Designing a minibinder against Cas2

A tryptophan in a loop, flanked by isoleucine and phenylalanine, is the most distinctive residue of this site on the CRISPR-associated endoribonuclease Cas2 from Cetobacterium. All structures and binding outcomes here come from computation, not from measurement.

Target sequence: MYLILYDICNDKTRQLLVKFLKNRGLYRLQKSVFAGDIKKNYIKEIIIESKKIIVEGEDSFIIIKVNKDIFKKMIWFGIDIDVEKYLKEKYIEVI

Starting binder, 89 residues: GDRELRRLARDFVREAEREADRRVEAAGLSDEEAEEKRQQARPLIGHFMRQGLRYLRRHGRRLSPRQKRRVMRQYRQQQAQVFLGVVHA

Here is the predicted structure of the unmutated complex.
Amino acid sequence: MYLILYDICNDKTRQLLVKFLKNRGLYRLQKSVFAGDIKKNYIKEIIIESKKIIVEGEDSFIIIKVNKDIFKKMIWFGIDIDVEKYLKEKYIEVI
Amino acid sequence: GDRELRRLARDFVREAEREADRRVEAAGLSDEEAEEKRQQARPLIGHFMRQGLRYLRRHGRRLSPRQKRRVMRQYRQQQAQVFLGVVHA
Repeated sequence: MYLILYDICNDKTRQLLVKFLKNRGLYRLQKSVFAGDIKKNYIKEIIIESKKIIVEGEDSFIIIKVNKDIFKKMIWFGIDIDVEKYLKEKYIEVI
Repeated sequence: GDRELRRLARDFVREAEREADRRVEAAGLSDEEAEEKRQQARPLIGHFMRQGLRYLRRHGRRLSPRQKRRVMRQYRQQQAQVFLGVVHA
């Protein structure tokens, strides 16, 4: 099981990377996080192609192996943190 | 301001590094494996810290200091879950 975490400055670059990762059958867990149970040689292709897309020194791109059983127990919030959800949590806490 | 965000970032990194060290020690790894996992923690800590700070730059004007700390805690908790999976990979 692999996670891909990225921080891409340019919007067009980010959209290209997102499209590429989706086409490789990866699942988007958050706006900047993909996951998949992918064979090692496909990971090498993803690294090579992602290096062509990103701007070294400005962009961040992380591929890391994680335990599959622990990954299944992880709780992931949506693609983005919603400001309204934060305001709602504030009112609950103030009580 | 910038001073507040720098403080939040510093606190995030300090707390995330302490938790990463606890997880590595609890896993009973060899010295070589433990060092590898500590090195893998650094980019993960940086990633989630930057995501939290980006959120606060975009939305933080409407948040109290306590709410800003809560945002950063949520990102740090996500980082800690990911790192637990890395330690036992």

The binder meets the target mainly through its second and third helices. Each variant is built from and compared with the parent, the best design so far.

Q: What follows from P43Y, L44I and H47L in the binder's helix 2?

A: A large predicted loss. In the parent, these positions rest on the target's strands: P43 on I62, L44 on L5 and I64, and H47 on L5 and Y6. The variant cannot be placed reliably, so no single change can be blamed.

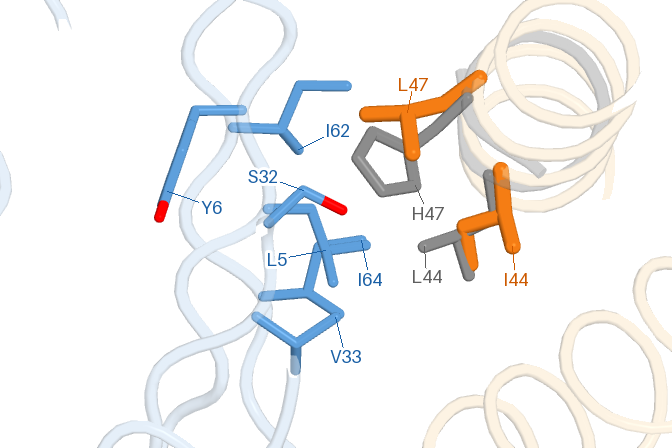
H47L and L44I near target L5, Y6, I62 and I64, with old side chains gray, new ones orange and target residues blue. These views use one predicted model apiece and draw its polar contacts as dashes; only those that persist from model to model count as bonds in the text.

Q: How does Q78L in the binder's helix 3 fare?

A: It comes out behind in the prediction. Both glutamine and leucine lie against the target's loop tryptophan, W76, so the contacts do not explain the loss. The polar amide may suit this spot better than a hydrocarbon.

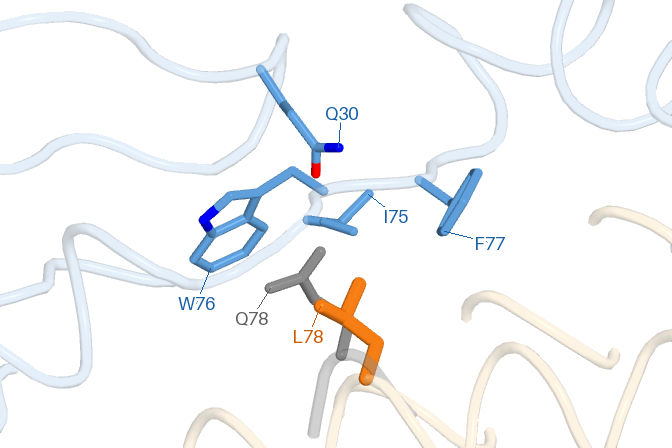
Q78L beside target I75, W76 and F77.

Q: What does Q81M, also in helix 3, do?

A: The variant is expected to be a weaker binder. Glutamine touches target M74 and hydrogen-bonds to the backbone of I75. Methionine keeps M74 and adds F77 but gives up the bond, a trade that apparently does not pay.

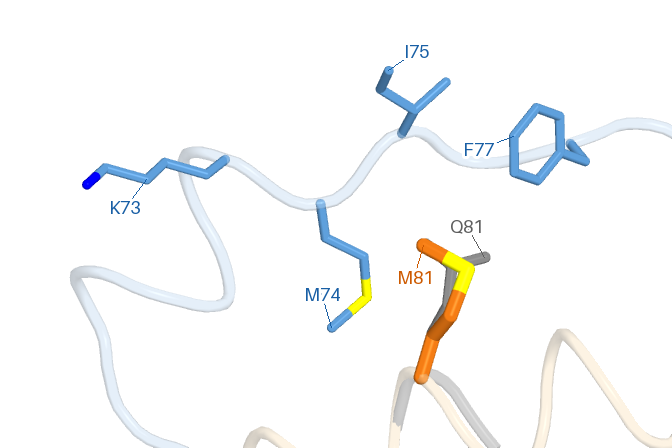
Q81M near target M74, I75 and F77.

Q: How does Q78V compare with the parent?

A: It is a predicted loss. The short, branched valine leaves target W76 and only grazes I79, while the binder's V82 also loses W76. Poorer coverage of the tryptophan may contribute, although Q78L shows that touching it is not enough.

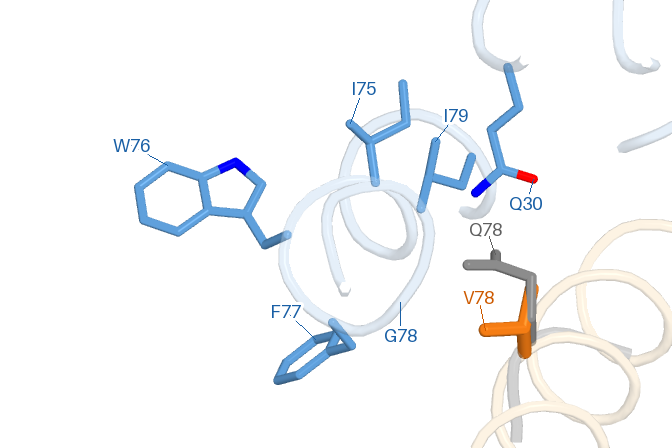
Q78V with target W76, F77 and I79.

Q: What happens with V71W, Q74K and Q81F in helix 3?

A: The variant falls far behind in the prediction. In the parent, V71 has no lasting contact, Q74 brushes target I81, and Q81 bonds to the I75 backbone. Phenylalanine cannot make that bond, but without a dependable model of the complex the cause stays open.

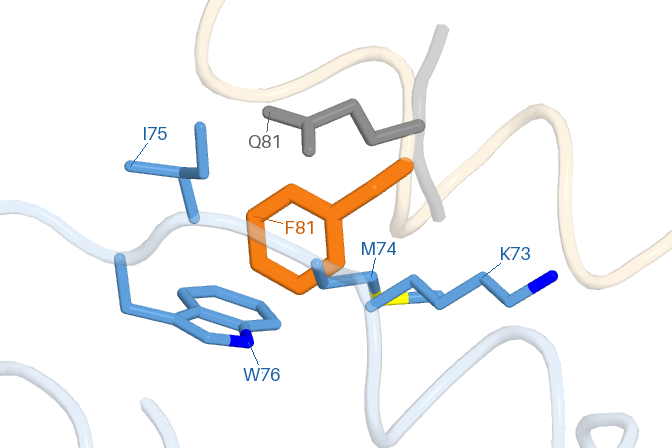
Q81F, laid onto the parent's pose, near target M74, I75 and W76.

Q: What is the effect of Y55I in helix 2 with Q74N and Q81L in helix 3?

A: A much weaker binder is expected. Position 55 loses its light touch on target I81, D82 and V83, and N74 merely skims F77. L81 hardly reaches M74 and lacks the bond to I75, while the binder's Q78 leaves W76 to hydrogen-bond with Q30. A looser hold on the tryptophan loop is a plausible cause.

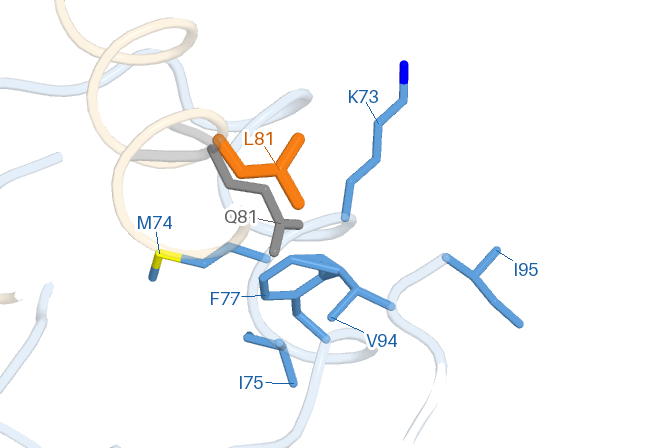
Q81L near target M74, I75 and F77.

Q: How does H47F in helix 2 fare?

A: It comes out ahead in the prediction and becomes the parent. Phenylalanine keeps histidine's contacts with target L5 and Y6 and extends to S32 and V33. A larger, less polar ring probably covers this largely hydrophobic patch better.

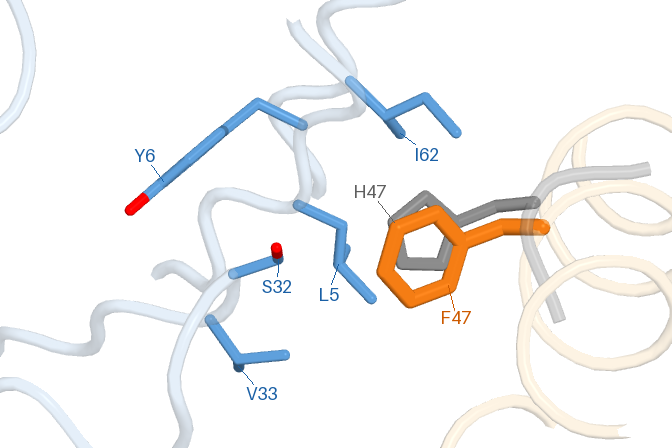
H47F among target L5, Y6, S32 and V33.

Q: What does V82A in helix 3 do?

A: It brings a large predicted loss. Valine sits against target L3 and W76, whereas alanine only grazes L3, V66 and M74. Removing two methyl groups likely leaves a gap in a hydrophobic pocket.

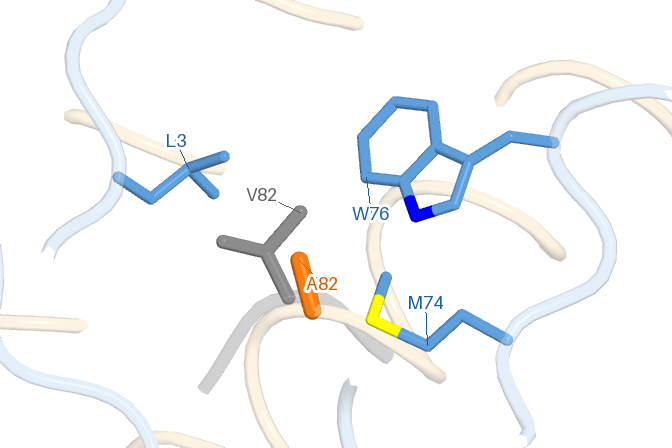
V82A with target L3, M74 and W76.

Q: How does Q74L in helix 3 compare?

A: The prediction is essentially unchanged, and the parent stays. Glutamine has no stable partner here, while leucine meets target F77, V83 and Y86, and the binder's L63 and V71 reach L87. Added hydrophobic contact does not always translate into a predicted gain.

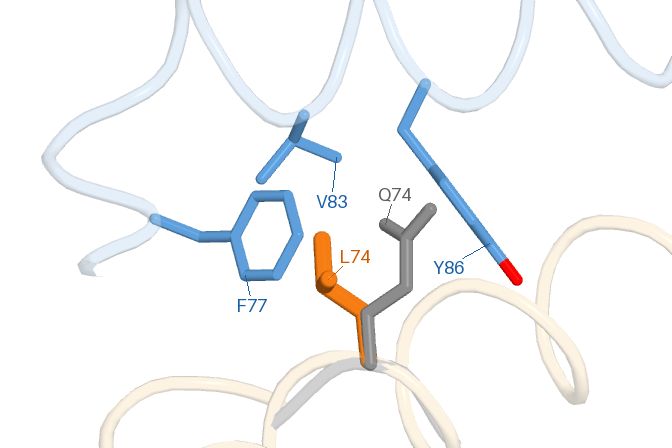
Q74L near target F77, V83 and Y86, with the old binder laid onto the new pose.

Q: What follows from Q81K, G85M and V86M in helix 3?

A: The variant is expected to be a far weaker binder. K81 touches target M74 but drops the bond to I75, and M86 stays on I64. M85 keeps the backbone bond to N67 and presses into V66, I70, F71, M74 and W76. The binder shifts: F47 gains D7 and I62, but Q40, P43 and L44 lose I64, I62 and L5, respectively. The extra bulk may lever helix 2 out of place.

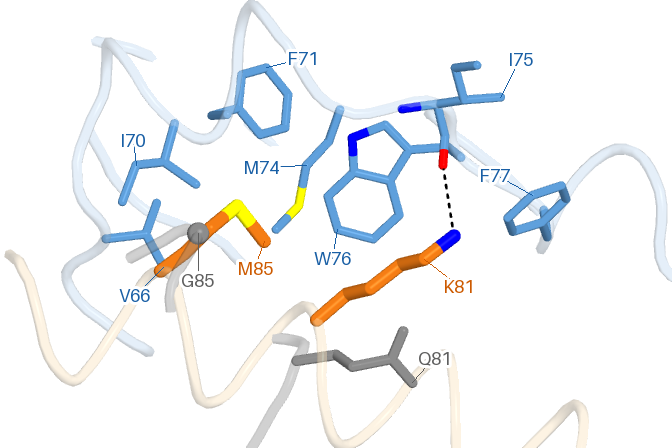
G85M and Q81K near target V66, I70, F71, M74, I75 and W76.

Q: What happens with Q78L, Q81N and L84R in helix 3?

A: The predicted loss is large. L78 leaves target W76, N81 touches M74 without bonding to I75, and R84 lies on I70 as leucine does. The binder moves, separating its L44 from L5 and its V82 from W76. Q78L is already unfavorable alone, but each change's share here is unknown.

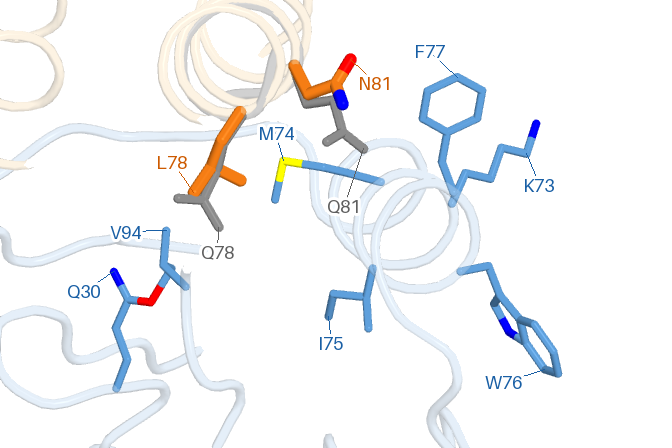
Q78L and Q81N near target M74, I75 and W76.

Q: What is the effect of F47I in helix 2 with Y75W and L84I in helix 3?

A: This variant comes out behind in the prediction. I47 keeps target L5 and Y6 but swaps S32 and V33 for S60 and I62. W75 only brushes Q30, and I84 stays on I70. The binder's R50 gains a hydrogen bond to S60, while L44 loses I64. Giving up the ring at 47 may matter, though that change is not isolated.

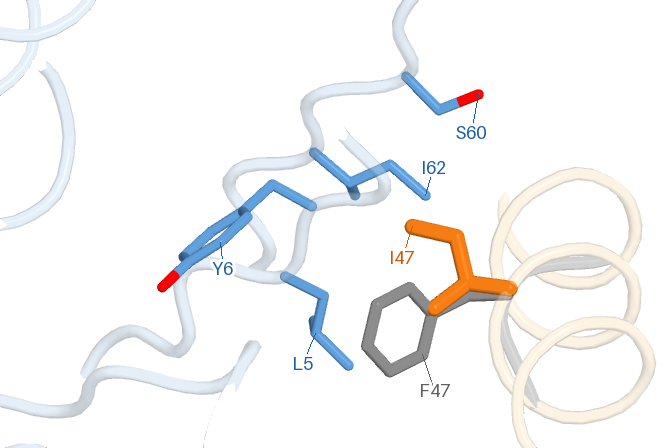
F47I with target L5, Y6, S60 and I62, the old binder laid onto the new pose.

Q: How does Q78D fare?

A: A weaker binder is expected. Aspartate keeps target W76, adds F77 and hydrogen-bonds to the backbone of F77, G78 and I79. The binder's Y75 gains G78, but its L44 loses L5. The cost of burying a charge could outweigh the new bonds, though the contacts give no clear answer.

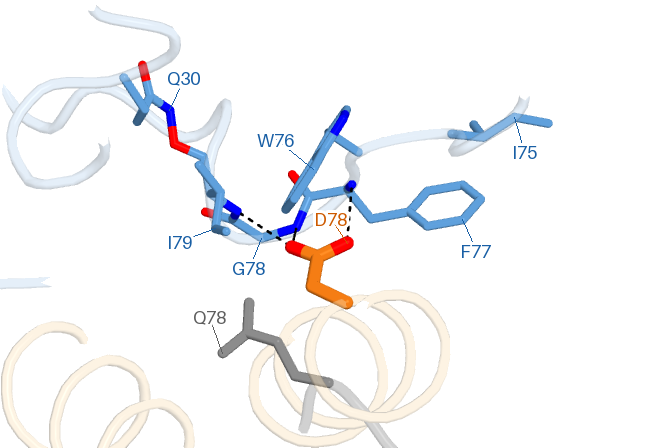
Q78D beside target W76, F77, G78 and I79.

Q: What do F47M in helix 2, G85D in helix 3 and A89P at the binder's tail do?

A: They put the variant far behind in the prediction. In the parent, F47 covers the patch around target L5, G85 bonds backbone to backbone with N67, and A89 rests on K65 and V66. No trustworthy placement emerges. Ring loss, a charge near hydrophobic residues and proline's rigidity are all possible causes.

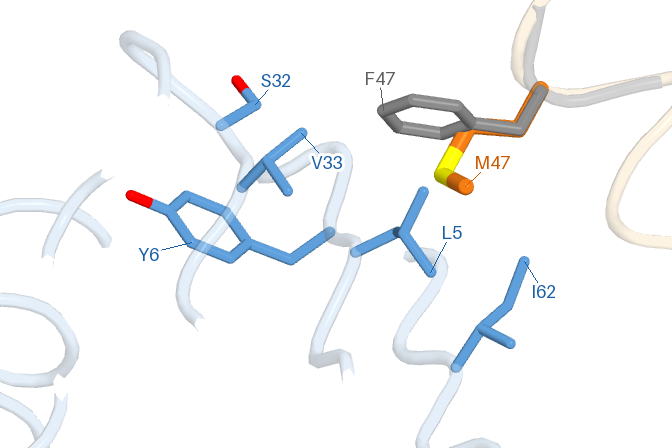
F47M, laid onto the parent's pose, near target L5, Y6, S32 and V33.

Q: What follows from F47W and Q51M in helix 2 with Q74L in helix 3?

A: A predicted gain, and all three changes pass into the new parent. W47 keeps phenylalanine's partners, adds target I62 and hydrogen-bonds to the Y6 backbone, as an indole NH can. M51 meets D7 and L74 meets F77 and Y86, where neither glutamine holds a stable contact. The binder's R50 bonds to S60 and V71 reaches L87, although L44 loses L5. Since Q74L alone makes no difference, the helix 2 changes are the likelier source, but they cannot be separated.

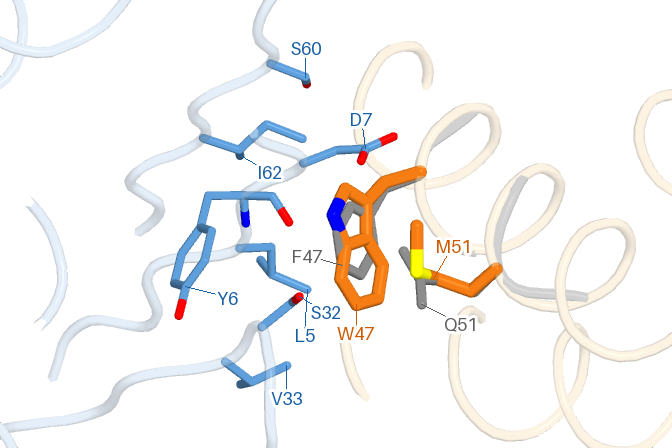
F47W and Q51M near target L5, Y6, D7 and I62, with the old binder laid onto the new pose.

Q: How does G85A in helix 3 compare?

A: It comes out about level in the prediction, so the parent is kept. Alanine preserves the backbone bond to target N67 and adds contact with V66 and I70, while the binder's Q81 loses its bond to I75. The two effects may cancel.

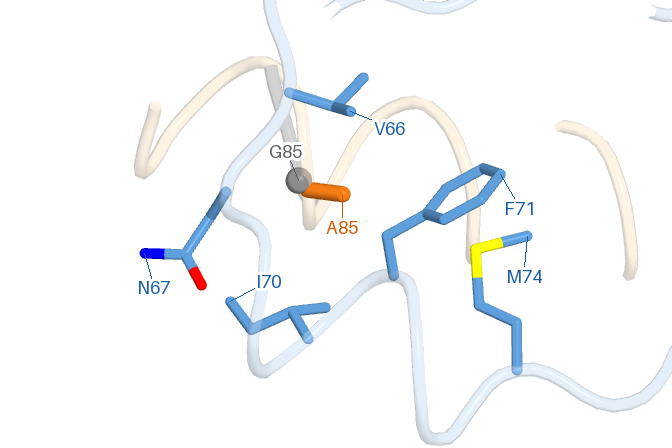
G85A near target V66, N67 and I70.

The best design overall carries H47W, Q51M and Q74L. Its interface is modelled with confidence, and it is expected to be a much stronger binder than the start.

Final sequence: GDRELRRLARDFVREAEREADRRVEAAGLSDEEAEEKRQQARPLIGWFMRMGLRYLRRHGRRLSPRQKRRVMRLYRQQQAQVFLGVVHA

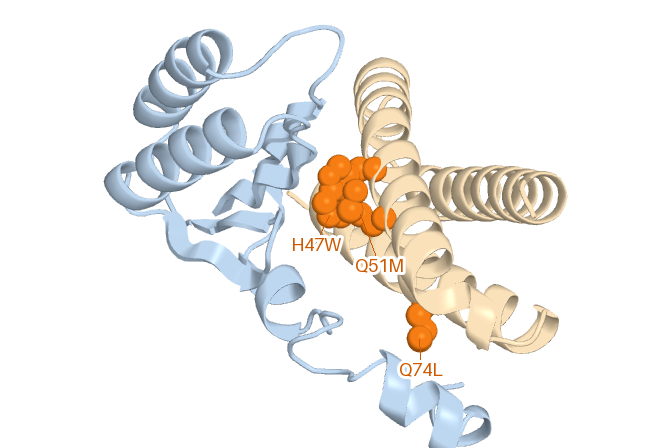
The whole final complex, with the target pale blue, the binder pale orange and side chains that differ from the start as orange spheres.

On helix 2, the predictions favor a large aromatic at binder position 47, covering target L5, Y6, S32 and V33; in the best design this is a tryptophan that also bonds to the Y6 backbone. Nearby, P43 and L44 rest on target I62 and I64, and R50 and R54 form salt bridges with D7, though none of these is tested alone.

On helix 3, they favor valine over alanine at 82, against target L3 and W76, and neutral, polar glutamines at 78 and 81, along the tryptophan loop. Glycine or alanine suits 85, beside target N67, and leucine at 74 is tolerated. The changes to avoid are shrinking V82, putting hydrophobic or acidic residues at 78, replacing Q81 and, less certainly, adding bulk or charge at 85.